# Mutating a minibinder against an Acetobacteraceae acylphosphatase

Target, acylphosphatase from Acetobacteraceae: MIAKSLILTGRVQGVGFRDWMMVRARRLGLAGWVRNRRDGSLEALVAGDAPAVEELLRACRRGPPGAEVVTVTEDFAEPPVEPGFVKRPTAAVAGQG

Starting minibinder: SLLAEFRRALEKLAAQGKRTEVPQAQYDYYARKAAAGEPLESIEDIIEVVRLIVNGEIPDDDF

Structure prediction before any mutation:
Amino acid sequence: MIAKSLILTGRVQGVGFRDWMMVRARRLGLAGWVRNRRDGSLEALVAGDAPAVEELLRACRRGPPGAEVVTVTEDFAEPPVEPGFVKRPTAAVAGQG
Amino acid sequence: SLLAEFRRALEKLAAQGKRTEVPQAQYDYYARKAAAGEPLESIEDIIEVVRLIVNGEIPDDDF
């Protein structure tokens, strides 16, 4: 059981990435969440069996058709407090980068 | 076939008046892959996304 924090850059918003990731993560038995960030990036927390997390990470480097992933930054993270995998709304920020 | 399933899901999405530009482009991508004899990686996940939106289980806000 491992947990990874992910930041994806590139053409990753408006292409169905969050929904695709949610469906795939649920199929792999992973917990966590995914959301758009104000700076155009996509942020996720992904937790579960190491092979399943690694498979999701591999898939995310390509993304769904229409996505163009430029960078993927991953770090070990604390696991989520809630079970299941959910899509979170885009973070609303006032003047933050 | 999976392409036929995808097309049917797209037709239902369009019948609801929802945005289809992104999933239509994804369908076209998979149709080209199939014609080239290439694997249709992730197509089931995309079909499921469209079906969830058609069924009202997730919002139509990621296209």

All structures and binding outcomes described here are computed predictions rather than experimental measurements.

## P59->E

The predicted effect of P59->E is inconsequential. The binder's P59 lies in a loop and only grazes target D19 and K87. Glutamate in its place forms a backbone hydrogen bond with K87, but the new bond brings no evident advantage. The starting sequence remains the working design.

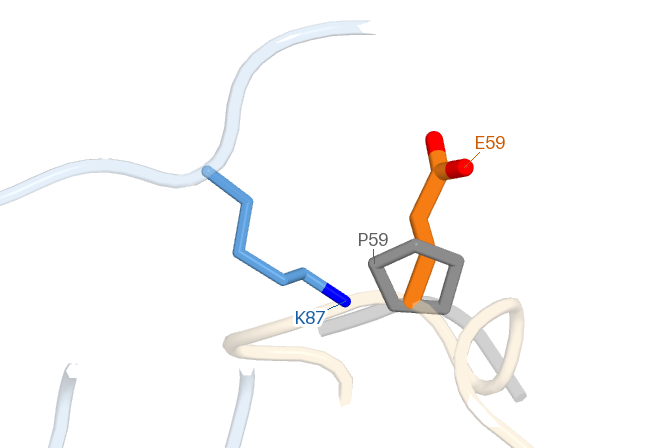
P59->E beside target K87, with the old side chain in gray, the new one in orange and target residues in blue. In every panel, a dashed line is a polar contact in that particular model; the description keeps to bonds found in a majority of the models.

## Y29->L

Carrying Y29->L, the binder is predicted to bind less well than the working design. Y29, in the binder's second helix, rests against P65 in a target loop, and leucine keeps that contact. Aromatic rings often stack well with proline, so the branched leucine may simply be a poorer partner. Tyrosine stays.

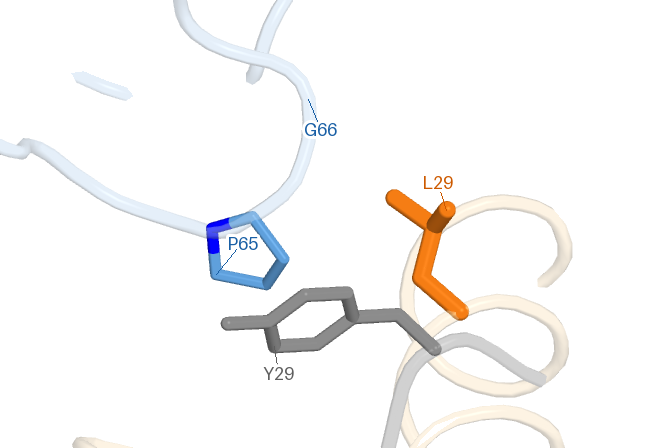
Y29->L with target P65 and G66.

## Q26->Y

Introducing Q26->Y should make binding much weaker, according to the prediction. From the second helix, binder Q26 hydrogen-bonds to the backbone of target V15 and P65 and also lies against P65. The mutant cannot be placed reliably on the target. A glutamine amide can donate and accept hydrogen bonds from the end of a flexible chain, and a bulky, rigid ring probably cannot reproduce that arrangement. Q26 is retained.

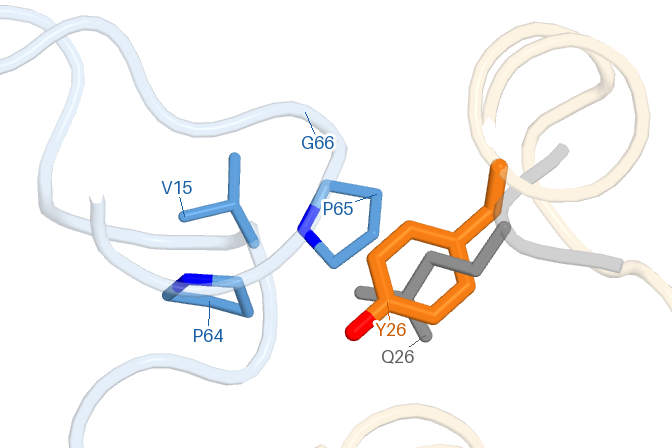
Q26->Y, laid onto the earlier design's pose, with target V15, P64, P65 and G66.

## E48->W

Given E48->W, the model expects greatly diminished binding. E48, in the binder's third helix, touches V23 and forms a salt bridge with R27, both on a target helix. The mutant has no dependable bound arrangement. Tryptophan removes the charge and adds considerable bulk, and this mutant alone cannot tell us which change matters. The mutation is discarded.

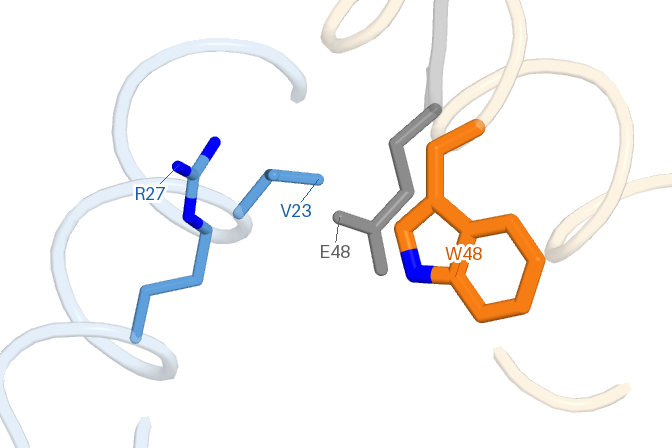
E48->W with target V23 and R27.

## F6->L

The computed verdict on F6->L is strongly detrimental. Neither residue makes lasting contact with the target from this position in the binder's first helix. Yet binder S42 loses its hydrogen bond to target W20, I58 leaves target D19, and D62 loses its backbone hydrogen bond with target G16. These distant effects suggest that phenylalanine supports the fold that positions the binding residues. F6 is kept.

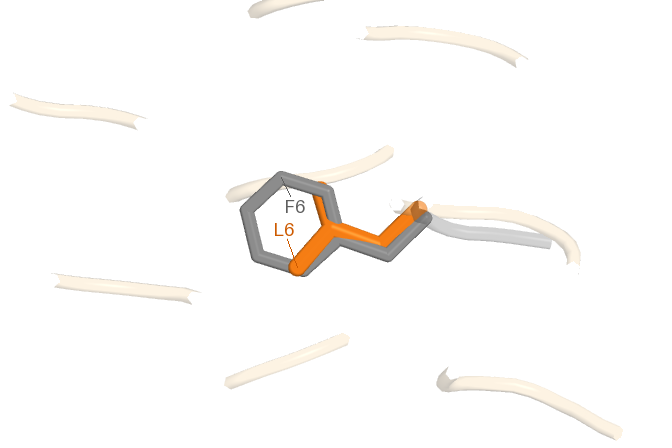
F6->L, with no target residue close enough to be drawn.

## D45->V

With D45->V, the binder is predicted to bind better than the working design. D45, in the third helix, touches target V23 and forms salt bridges with R24 and R27. Valine gives up the bridges and nestles against W20, V23 and R24. Meanwhile, target W20 loses its hydrogen bond with binder S42 and its contact with I46.

The likely explanation is that the tryptophan ring, the valine and the hydrocarbon stem of the arginine offer a largely nonpolar patch. Covering it with a carboxylate would mean shedding bound water, a cost the salt bridges may not repay. This mutant becomes the working design.

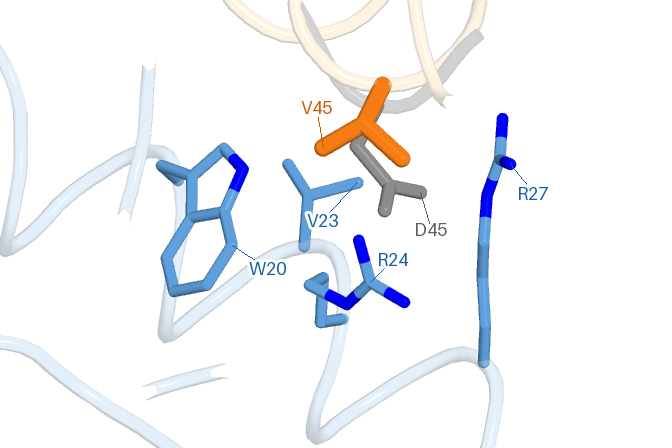
D45->V with target W20, V23, R24 and R27.

## D62->Q

Making the D62->Q mutation should leave predicted binding much the same. In the working design, D62 of the binder's terminal loop forms a salt bridge with target R18. Neutral glutamine only brushes target G14, V15, G16 and D19. The bridge appears dispensable, perhaps because removing a negative charge near D19 offsets its loss. The mutation is not carried forward.

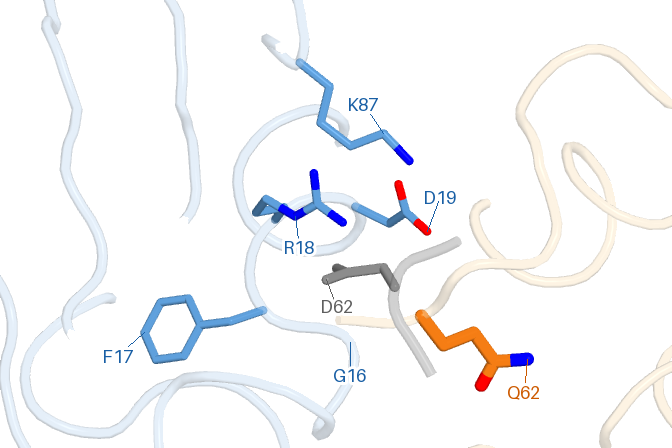
D62->Q with target G16, F17, R18, D19 and K87.

## V49->H

With V49->H in place, the model expects binding to fall sharply. Binder V49, a turn along the third helix from V45, fits against target D19 and V23. The histidine mutant yields no trustworthy complex. Its ring is larger and more polar than valine and probably does not fit where the helices meet. V49 stays.

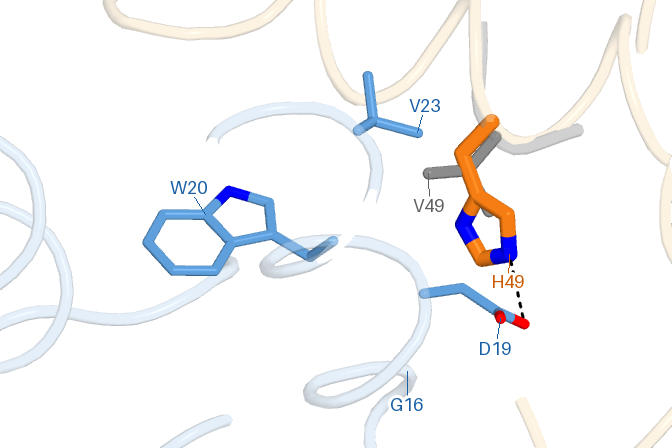
V49->H with target G16, D19, W20 and V23.

## E48->A

E48->A is judged inconsequential for predicted binding. Alanine loses the salt bridge to target R27 and is too short to do more than skim V23 and R27. Since the charge can go at little cost, the earlier result with tryptophan more likely reflects bulk, although that mutant was made before D45->V. The working design keeps E48.

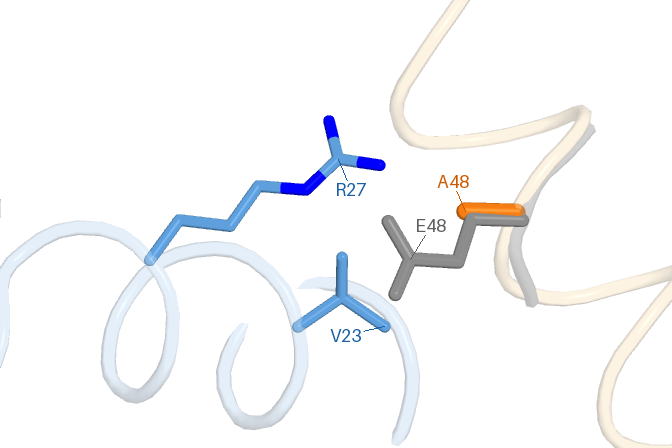
E48->A with target V23 and R27.

## Y30->N

Carrying Y30->N, the binder is predicted to outperform the working design. Y30, in the second helix, lies against target P65, which the smaller asparagine scarcely reaches. Elsewhere, binder S42 regains its hydrogen bond to target W20 while losing the one to R24, and binder F63 gains a backbone hydrogen bond to target R18.

The local contact does not explain the gain. Removing the large ring may let the binder settle differently against the target. The working design now carries both D45->V and Y30->N.

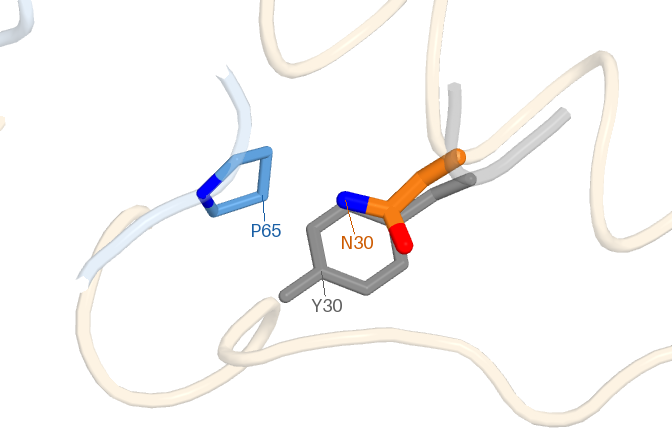
Y30->N with target P65.

## E48->P

Introducing E48->P is predicted to make binding far weaker. Proline, like alanine, makes only glancing contact with target V23 and R27. Binder E44 gains a backbone hydrogen bond to R27, and binder F63 trades its bond to target R18 for one between its backbone and that of G16.

Because alanine is tolerated, the missing salt bridge is an unlikely cause. Proline lacks the amide hydrogen that a helix needs, so it probably distorts the third helix. E48 is retained.

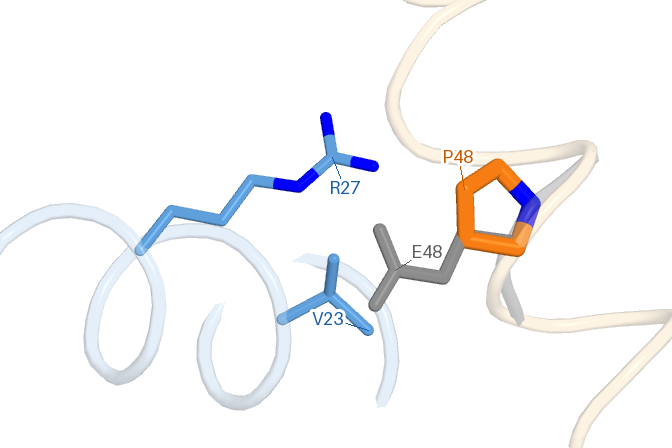
E48->P with target V23 and R27.

## S42->M

Given S42->M, the model expects severely diminished binding. S42 sits in the binder loop just before the third helix and hydrogen-bonds to target W20. No reliable binding mode emerges for the mutant. Methionine lacks the hydroxyl and is much longer, so both lost bonding and crowding are plausible causes. Serine stays.

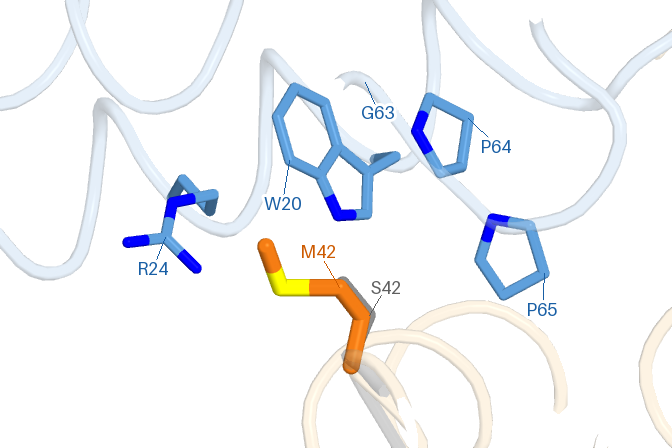
S42->M with target W20, R24, G63, P64 and P65.

## E44->L

The computed verdict on E44->L is neutral. At this position early in the binder's third helix, glutamate and leucine alike make only marginal contact with target R27. A nonpolar side chain presumably gains little where it has almost no target surface to cover. The working design is unchanged.

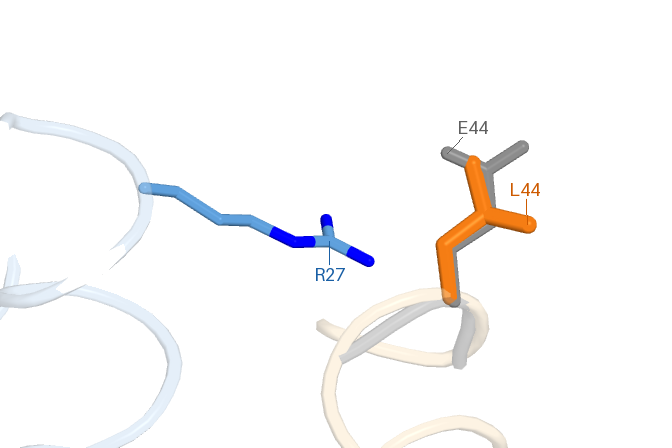
E44->L with target R27.

## S42->N

With S42->N, the binder is predicted to bind far worse than the working design. Asparagine keeps the hydrogen bond to target W20, adds one to R24, and presses against W20 and P65. In the binder's terminal loop, D61 gains a backbone hydrogen bond to target R18, and D62 settles against G16 with a bond between their backbones. Binder F63 loses its bond to R18.

The added contacts do not account for the outcome. As with methionine, a larger side chain may disturb the fit or the shape of the binder's loop. The mutation is discarded.

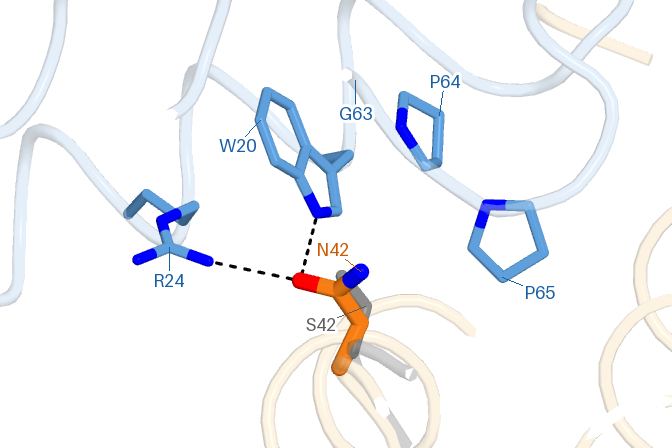
S42->N with target W20, R24, G63, P64 and P65.

## V45->D

Reversing the earlier mutation with V45->D should make binding much weaker, as modelled. Aspartate restores the salt bridges with target R24 and R27 but gives up valine's close fit against W20, V23 and R24. Binder F63 also loses its backbone hydrogen bond to target R18. Valine is thus favored with either tyrosine or asparagine at binder position 30, which strengthens the inference that this patch prefers nonpolar contact. V45 is kept.

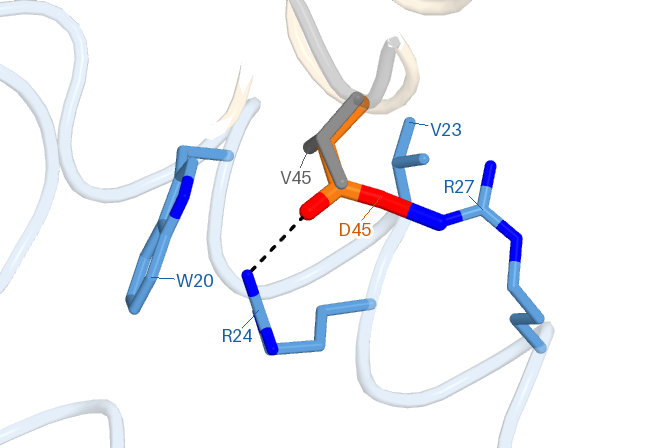
V45->D with target W20, V23, R24 and R27.

## E41->K

Given E41->K, the model expects diminished binding. In the working design, the binder's loop residue E41 forms a salt bridge with target R62. Lysine instead lies along target P64 and P65. Binder Q26 loses its hydrogen bond to the P65 backbone, and binder F63 exchanges its bond to target R18 for a backbone bond with G16. Reversing the charge probably costs both the attraction to R62 and some of the fit around P65. E41 stays.

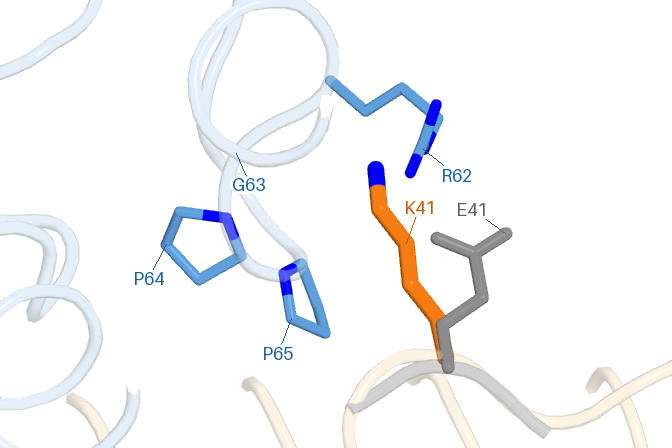
E41->K with target R62, G63, P64 and P65.

## E41->I

E41->I is predicted to be strongly detrimental. Isoleucine cannot form the salt bridge with target R62, and the mutant's position on the target is uncertain. Charge cannot be the whole explanation, since lysine does less harm. A branched, nonpolar residue may also suit this binder loop poorly. Glutamate is retained.

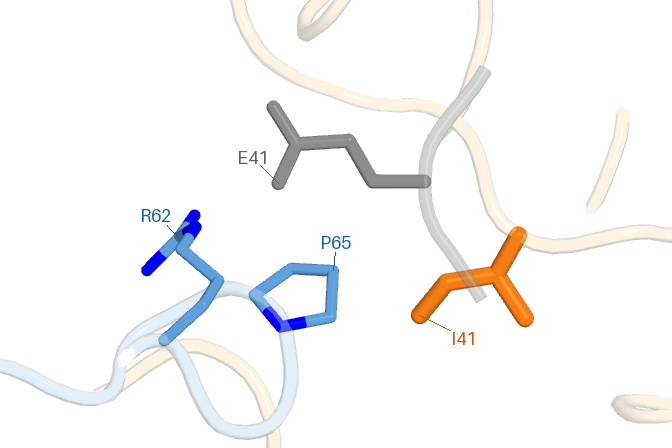
E41->I, laid onto the earlier design's pose, with target R62 and P65.

## S42->G

Carrying S42->G, the binder is predicted to bind far less well than the working design. Glycine loses the hydrogen bond to target W20 and hardly reaches that residue. Crowding cannot explain this result, and a missing bond cannot explain the asparagine result. Serine may succeed by combining small size with a hydroxyl, while keeping the loop less flexible than glycine does. S42 stays.

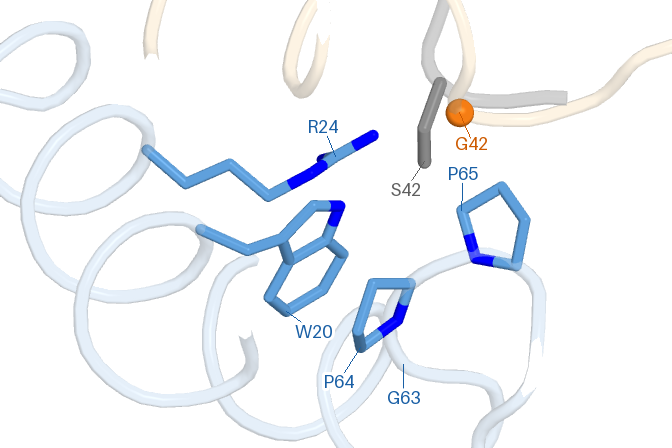
S42->G with target W20, R24, G63, P64 and P65.

## The resulting design

The best design carries D45->V and Y30->N. It is predicted to bind far better than the starting minibinder, and its interface is modelled with confidence.

Final sequence: SLLAEFRRALEKLAAQGKRTEVPQAQYDYNARKAAAGEPLESIEVIIEVVRLIVNGEIPDDDF

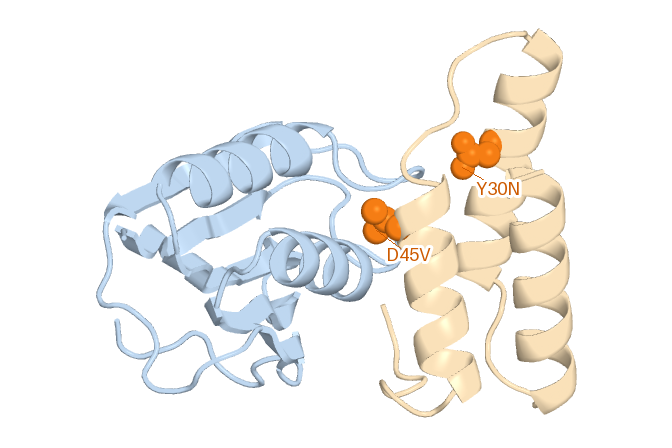
The whole final complex, with the target in pale blue, the binder in pale orange and the side chains that differ from the start as orange spheres.

## What this target wants from a binder

Along the target helix bearing W20, V23 and R24, the predictions favor compact nonpolar side chains, with valine at binder positions 45 and 49. Aspartate at 45 and histidine at 49 are best avoided. Around target V15 and P65, they favor Q26 for backbone hydrogen bonds and the ring of Y29 against the proline, while position 30 does better with asparagine than tyrosine. In the loop before the third helix, they favor the small, polar S42 beside target W20 and the acidic E41 opposite target R62.

Salt bridges differ in predicted value. Those from binder E48 and D62 can be given up with little effect, and neither a new hydrogen bond at 59 nor leucine at 44 offers a gain. The predictions also favor protecting the binder's own structure by keeping F6, away from the interface, and by avoiding proline or bulky tryptophan at position 48.